The target is a HotDog ACOT-type domain-containing protein. Its site is a patch of loops and neighboring strands, addressed here by a nanobody. Every structure and binding effect described below is a computational prediction, not a measurement.

Target sequence: MDLKNMGEPKIKIVAMPRDTNPAGNIFGGWILAQIDKAGAVAAREVAPIRVVTISFKEVIFKEPVFVGDLVSCYAKIIGVGKTSIRVKVDVIVQRLNEDNKVVKIPVTSAEVTYVSVDRAGNKRVIDEDLKKLCGF

Starting nanobody: QVKLQQSGGGLVQPGGSLRLSCAASESISKYSQWGWYRQAPGNQRELVATILSRDTAYYADSVKGRFTISRDNAKNTVYLQMNNLEPGDTAVYYCNLQYGSKSGKVYSYWGQGTQVTVSS

The nanobody's CDR2 lies near target Pro17 and Val67, its framework meets target Pro22 and Gly24, and CDR3 runs along target Arg95 to Glu98. All replacements are in the nanobody, and each variant is built on the best design so far, the working design.

What follows from changing serine 53 to methionine, tyrosine 99 to histidine and glycine 104 to tyrosine? Ser53 grazes target Leu96 and Asn100, Tyr99 hydrogen-bonds to target Glu98, and the Gly104 backbone bonds to target Arg95. The predicted effect is strongly negative. No reliable pose emerges, and no single replacement can be blamed.

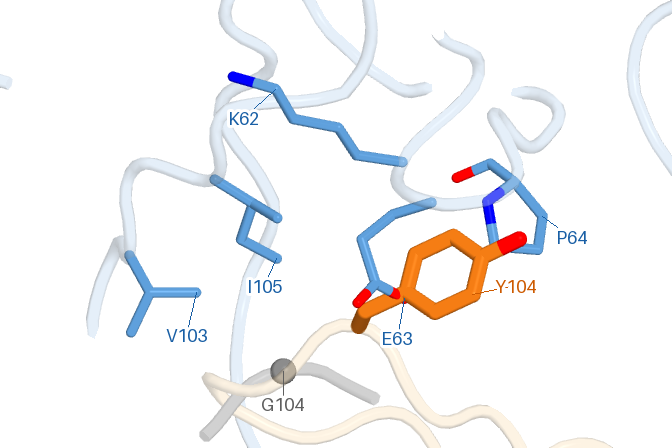
Glycine 104 to tyrosine, overlaid on the earlier pose near target Glu63, Val103 and Ile105, with the old residue gray, the new orange and the target blue. These views use one predicted model apiece and draw its polar contacts as dashes; a bond that most other predictions lack is treated as absent in the text.

What about leucine 52 to tyrosine, tyrosine 99 to asparagine and lysine 102 to histidine? Leu52 rests on target Gly68, Tyr99 bonds to target Glu98, and the Lys102 backbone bonds to target Asn97 and Glu98. The calculation strongly disfavors this variant. It cannot place the nanobody with confidence, leaving the cause open.

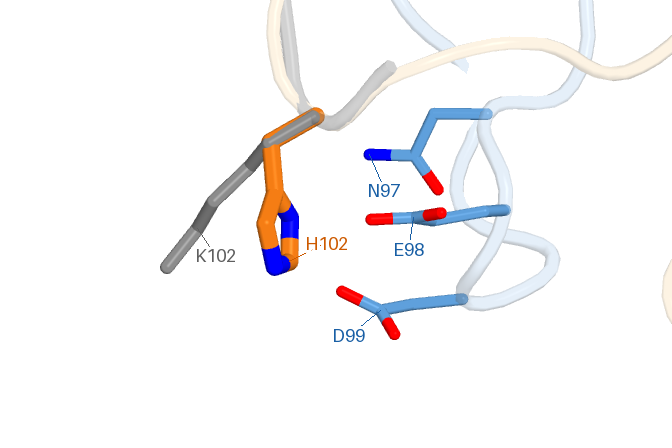
Lysine 102 to histidine beside target Asn97, Glu98 and Asp99.

How do glycine 100 to threonine and serine 108 to glutamine fare? Gly100 shares a backbone hydrogen bond with target Glu98, while Ser108 has no lasting contact. Predicted affinity is higher, and both replacements enter the working design. Thr100 keeps the bond and leans on target Arg95, while Gln108 brushes target Ala23 to Asn25 and Phe66. Either larger side chain may fill unused space.

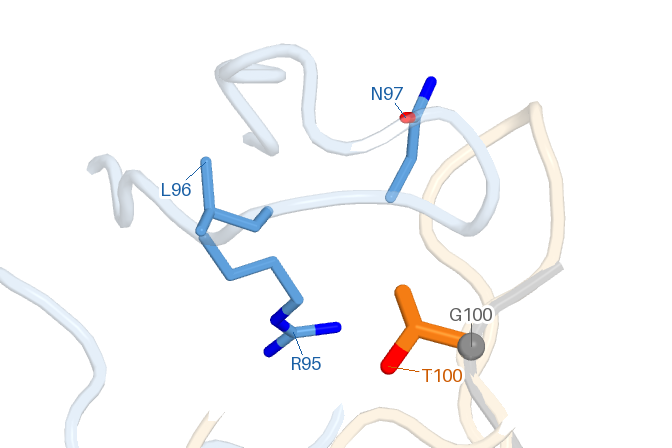
Glycine 100 to threonine beside target Arg95, Leu96 and Asn97.

What comes of changing serine 32 to phenylalanine, glutamine 33 to asparagine and tyrosine 99 to arginine? Ser32 has no stable contact, Gln33 bonds to the backbone of target Val67, and Tyr99 engages target Glu98. The combination is predicted to be beneficial and is carried forward. Asn33 keeps the bond, Phe32 grazes target Val67, and Arg99 finds no steady partner. Binder Gln98 gains a bond to target Gly24, although binder Asp61 loses its salt bridge to target Arg18. The gain may reflect a resettled interface, with no one replacement clearly responsible.

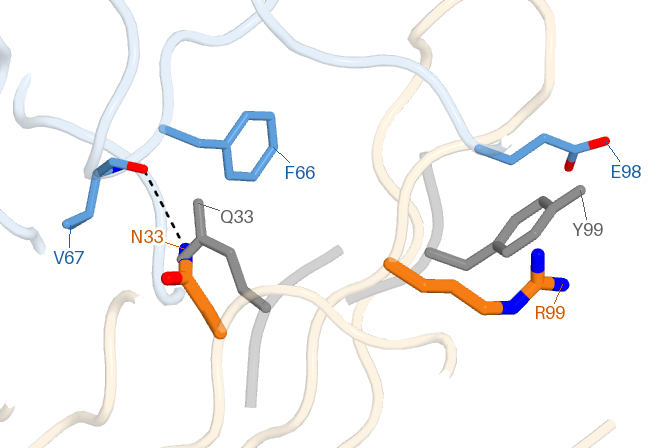
Glutamine 33 to asparagine and tyrosine 99 to arginine, with target Phe66, Val67 and Glu98.

What if threonine 100 goes to methionine and glutamine 108 to serine? Thr100 now bonds to the backbone of target Leu96 and Glu98, and Gln108 to target Ala23 and Asn25. Predicted affinity is much lower. Met100 still touches target Arg95 and Asn97, but both positions lose their hydrogen bonds, probably because methionine lacks a hydroxyl and serine lacks reach.

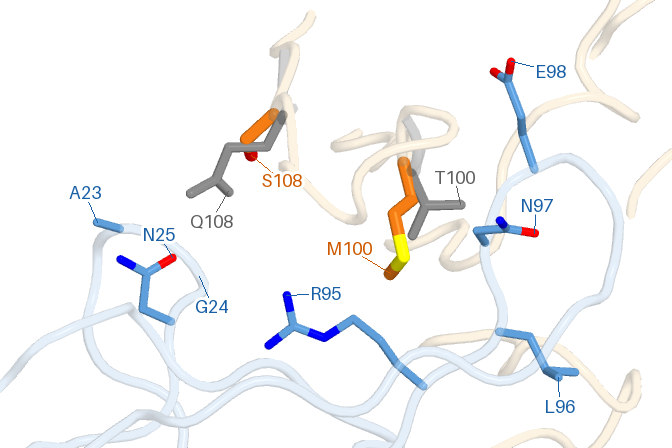
Threonine 100 to methionine and glutamine 108 to serine, with target Ala23 to Asn25 and Arg95 to Glu98.

How does leucine 52 to phenylalanine combine with glycine 104 to threonine? Leu52 now touches target Val67, and Gly104 bonds to target Arg95. The predicted effect is negative. Phe52 spreads onto target Met16, Pro17 and Gly68, but Thr104 trades its backbone bond for contact with target Val103 and Ile105, and binder Thr100 loses two bonds. These CDR3 losses may outweigh the added packing.

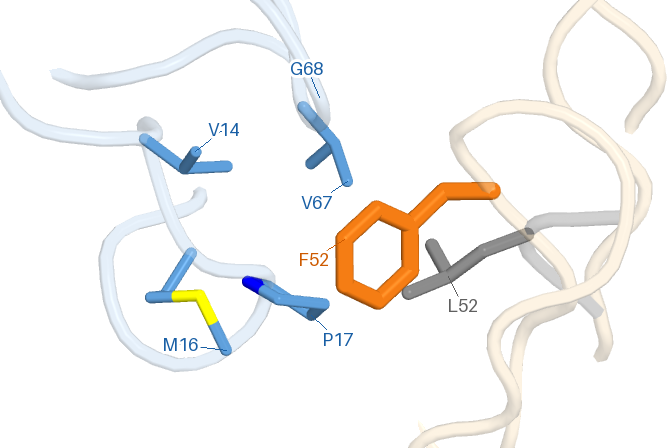
Leucine 52 to phenylalanine among target Met16, Pro17, Val67 and Gly68.

What does valine 106 to isoleucine do? Val106 sits against target Phe66 and Arg95. The replacement is predicted to be deleterious. Ile106 touches the same residues, so the contacts do not explain the result.

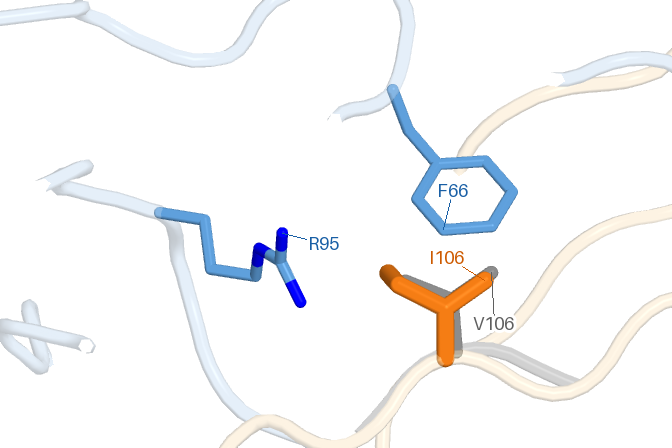
Valine 106 to isoleucine beside target Phe66 and Arg95.

What happens with tyrosine 58 to histidine and lysine 102 to tyrosine? Tyr58 lies against target Pro17 and Arg18, and Lys102 bonds to target Asn97 and Glu98. The pair is strongly disfavored by the calculation. Without a dependable pose, the reason stays unclear.

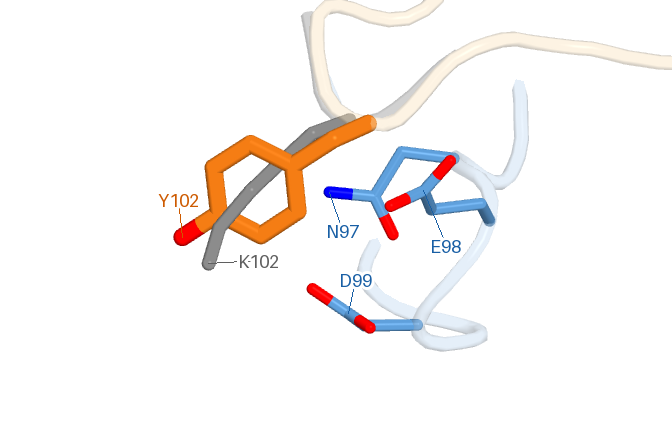
Lysine 102 to tyrosine, overlaid on the earlier pose near target Asn97, Glu98 and Asp99.

How does CDR3 respond to serine 101 to glutamine, glycine 104 to leucine and lysine 105 to histidine? Ser101 and Gly104 make backbone bonds to target Glu98 and Arg95 respectively, and Lys105 forms a salt bridge with target Glu63. Predicted affinity is far lower. No convincing pose is found, perhaps because several polar anchors are disturbed together.

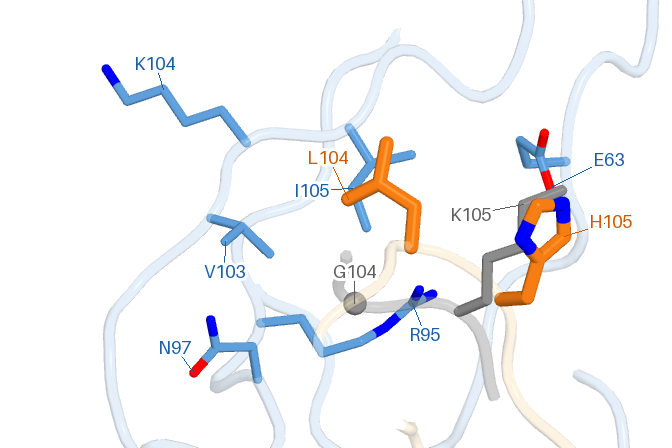
Glycine 104 to leucine and lysine 105 to histidine, overlaid on the earlier pose near target Glu63, Arg95 and Val103.

What is the effect of phenylalanine 32 to leucine? Phe32 only skims target Val67. The change is predicted to be neutral and is not kept. Leu32 reaches target Arg95, a contact that apparently adds little.

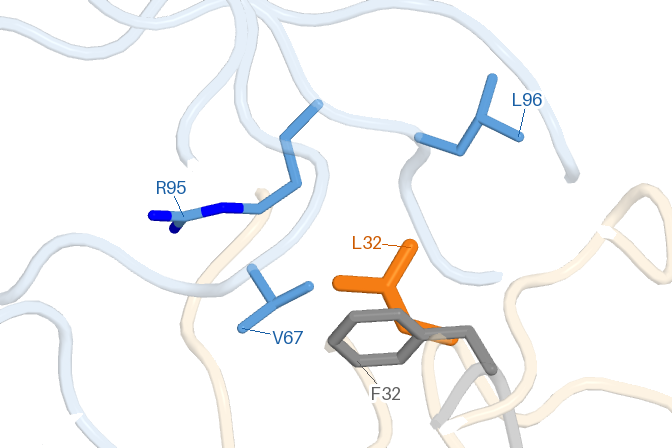
Phenylalanine 32 to leucine near target Val67, Arg95 and Leu96.

And leucine 52 to isoleucine? Leu52 rests on target Val67. Predicted affinity is about the same, so leucine stays. Ile52 keeps that contact, as might be expected of a similarly sized hydrophobic residue.

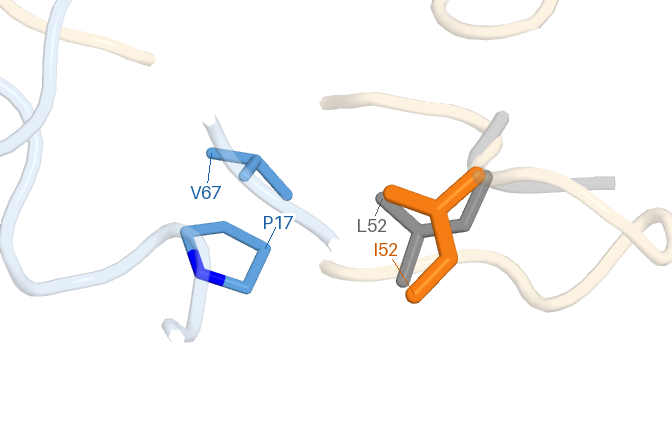
Leucine 52 to isoleucine beside target Pro17 and Val67.

What results from glycine 104 to lysine? The glycine backbone bonds to target Arg95. Here the predicted effect is strongly negative. The new lysine instead bonds to the backbone of the target's own Lys104 and touches target Ile105, while contacts with target Pro17, Pro22 and Gly24 are lost elsewhere. Accommodating a side chain here may shift the whole nanobody.

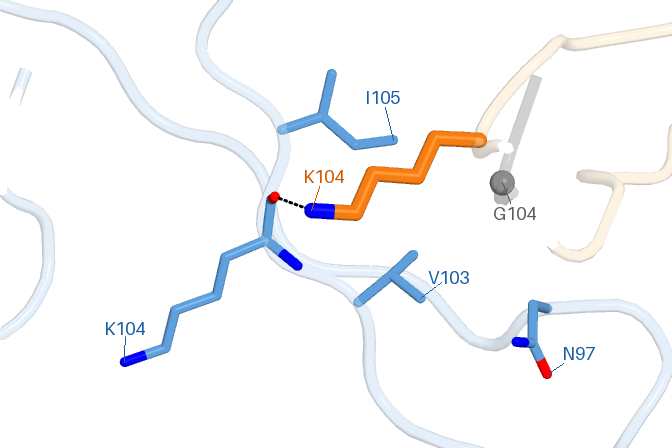
Glycine 104 to lysine near target Asn97, Val103, Lys104 and Ile105.

How does leucine 52 to tyrosine fare alone? Leu52 contacts just target Val67. The calculation favors this replacement, and it joins the working design. Tyr52 covers target Met16, Pro17 and Val67, and binder Arg54 gains a bond to target Asn100. A broad ring probably suits this hydrophobic patch, suggesting that the earlier variants with aromatic residues here suffered from their accompanying replacements.

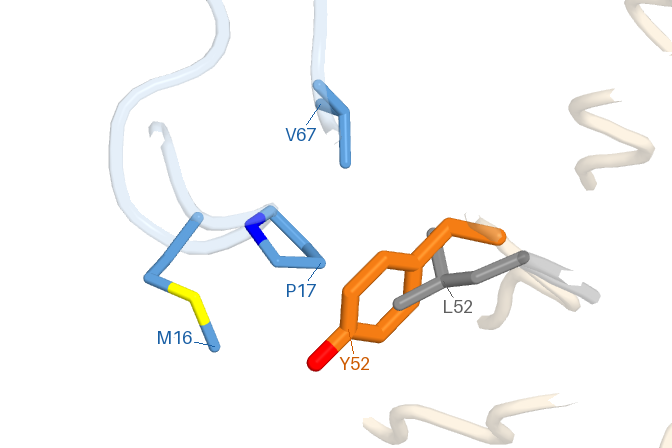
Leucine 52 to tyrosine beside target Met16, Pro17 and Val67.

What about threonine 100 to glutamine with serine 101 to threonine? Both original residues bond to the backbone of target Glu98, and Thr100 also to that of target Leu96. Predicted affinity is lower. Gln100 bonds to target Arg95 and Glu98 and packs more widely, but the Leu96 bond disappears, as does the bond from position 101. Close pairing with the target backbone seems to matter more than extra contact.

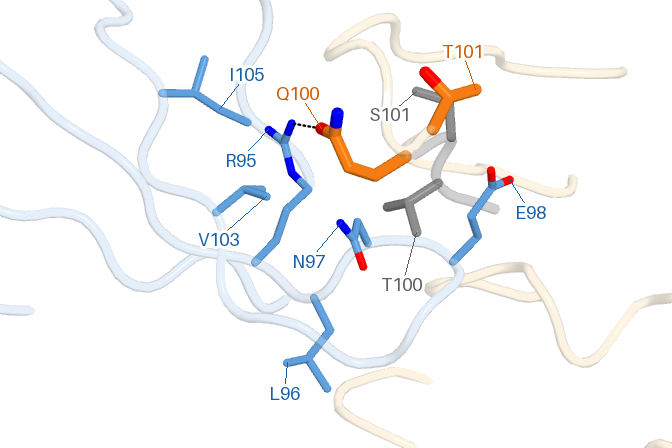
Threonine 100 to glutamine and serine 101 to threonine, with target Arg95 to Glu98 and Val103.

What follows from tyrosine 58 to serine and serine 103 to histidine? Tyr58 touches target Pro17 and Arg18, while Ser103 grazes target Val103 and Ile105. The predicted effect is neutral, and neither is kept. Ser58 still meets target Pro17 and His103 remains peripheral, so the ring at 58 appears dispensable in this setting.

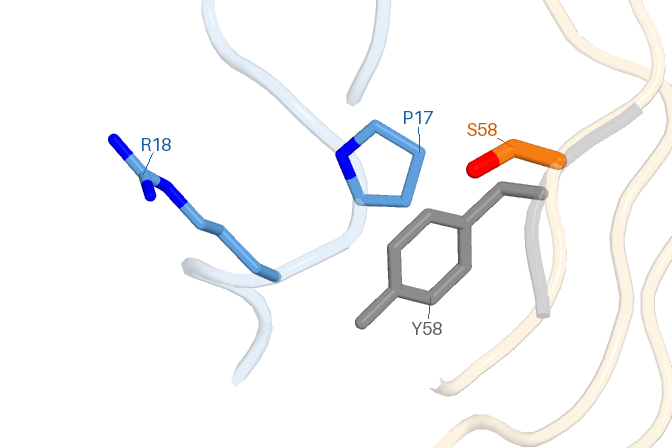
Tyrosine 58 to serine beside target Pro17 and Arg18.

What if tyrosine 52 goes to methionine, serine 101 to tyrosine and lysine 102 to valine? Tyr52 covers the hydrophobic patch, Ser101 and Lys102 bond to target Glu98, and Lys102 also forms a salt bridge with target Asp99. This variant is predicted to be highly deleterious. It yields no trustworthy pose, possibly because two contact regions change at once.

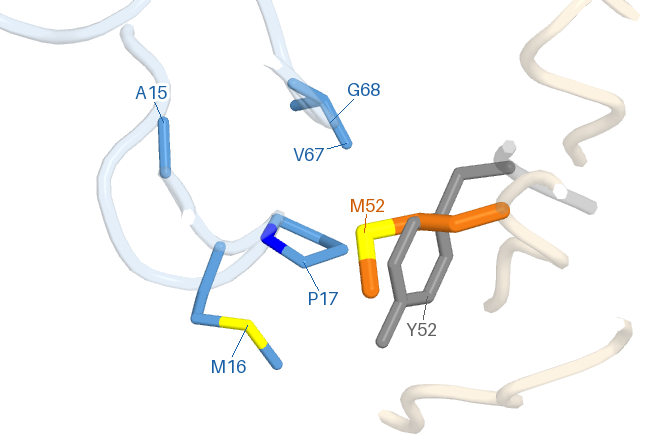
Tyrosine 52 to methionine near target Met16, Pro17, Val67 and Gly68.

What does glycine 104 to aspartate do? Gly104 still makes its backbone bond to target Arg95. The calculation disfavors the change. Asp104 loses that bond and lies against target Val103 and Ile105, while binder Thr100 loses its bonds to the target backbone. As with threonine and lysine, the added side chain probably disturbs how the loop sits.

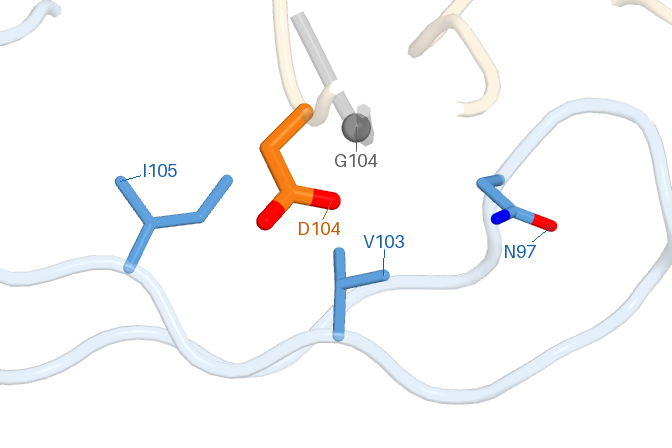
Glycine 104 to aspartate near target Asn97, Val103 and Ile105.

How do phenylalanine 32 to glycine and tyrosine 58 to glutamine fare? Phe32 skims target Val67, and Tyr58 meets target Pro17 and Arg18. Predicted affinity is much lower. Gly32 makes no lasting contact, Gln58 touches target Met16 and Pro17, and bonds to target Leu96 and Asn100 vanish elsewhere. Since leucine at 32 and serine at 58 are tolerated, glycine may be loosening CDR1, though the two effects are not separated.

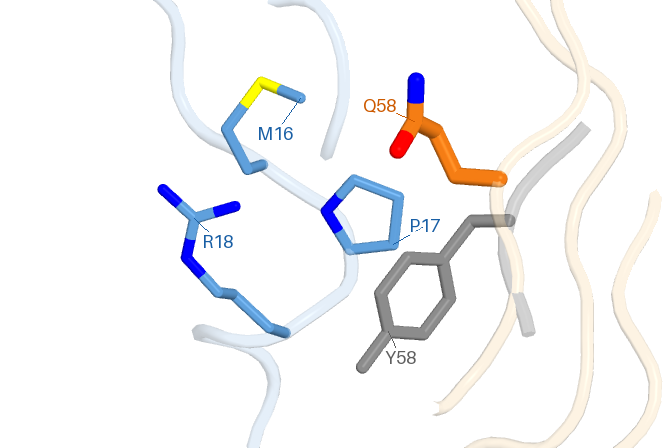
Tyrosine 58 to glutamine beside target Met16, Pro17 and Arg18.

The best design overall carries Phe32, Asn33, Tyr52, Arg99, Thr100 and Gln108. Its modelled interface is confident, and the calculation favors it far above the start.

Final nanobody: QVKLQQSGGGLVQPGGSLRLSCAASESISKYFNWGWYRQAPGNQRELVATIYSRDTAYYADSVKGRFTISRDNAKNTVYLQMNNLEPGDTAVYYCNLQRTSKSGKVYQYWGQGTQVTVSS

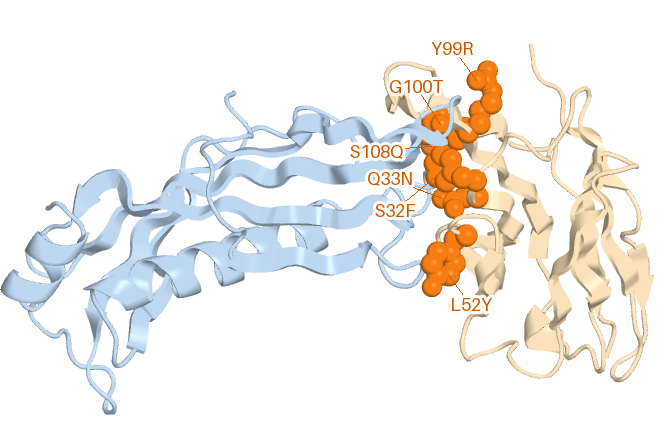
The final complex, with the target pale blue, the nanobody pale orange and side chains that differ from the start as orange spheres.

Against this target, the predictions favor a CDR3 that hydrogen-bonds closely along target Arg95 to Glu98. That means a small hydroxyl-bearing Thr100, with Ser101 and Lys102 retained, the lysine pairing with target Asp99. Glycine is preferred at binder position 104 and valine at 106. Tyrosine at 52 suits the hydrophobic patch of target Met16, Pro17 and Val67, while the amide-bearing Asn33 and Gln108 bond to the target's loop backbones. Binder positions 32, 58 and 103 appear to allow some variety. The predictions argue against adding a side chain at 104, enlarging Val106, or trading CDR3 hydrogen bonds for more packing.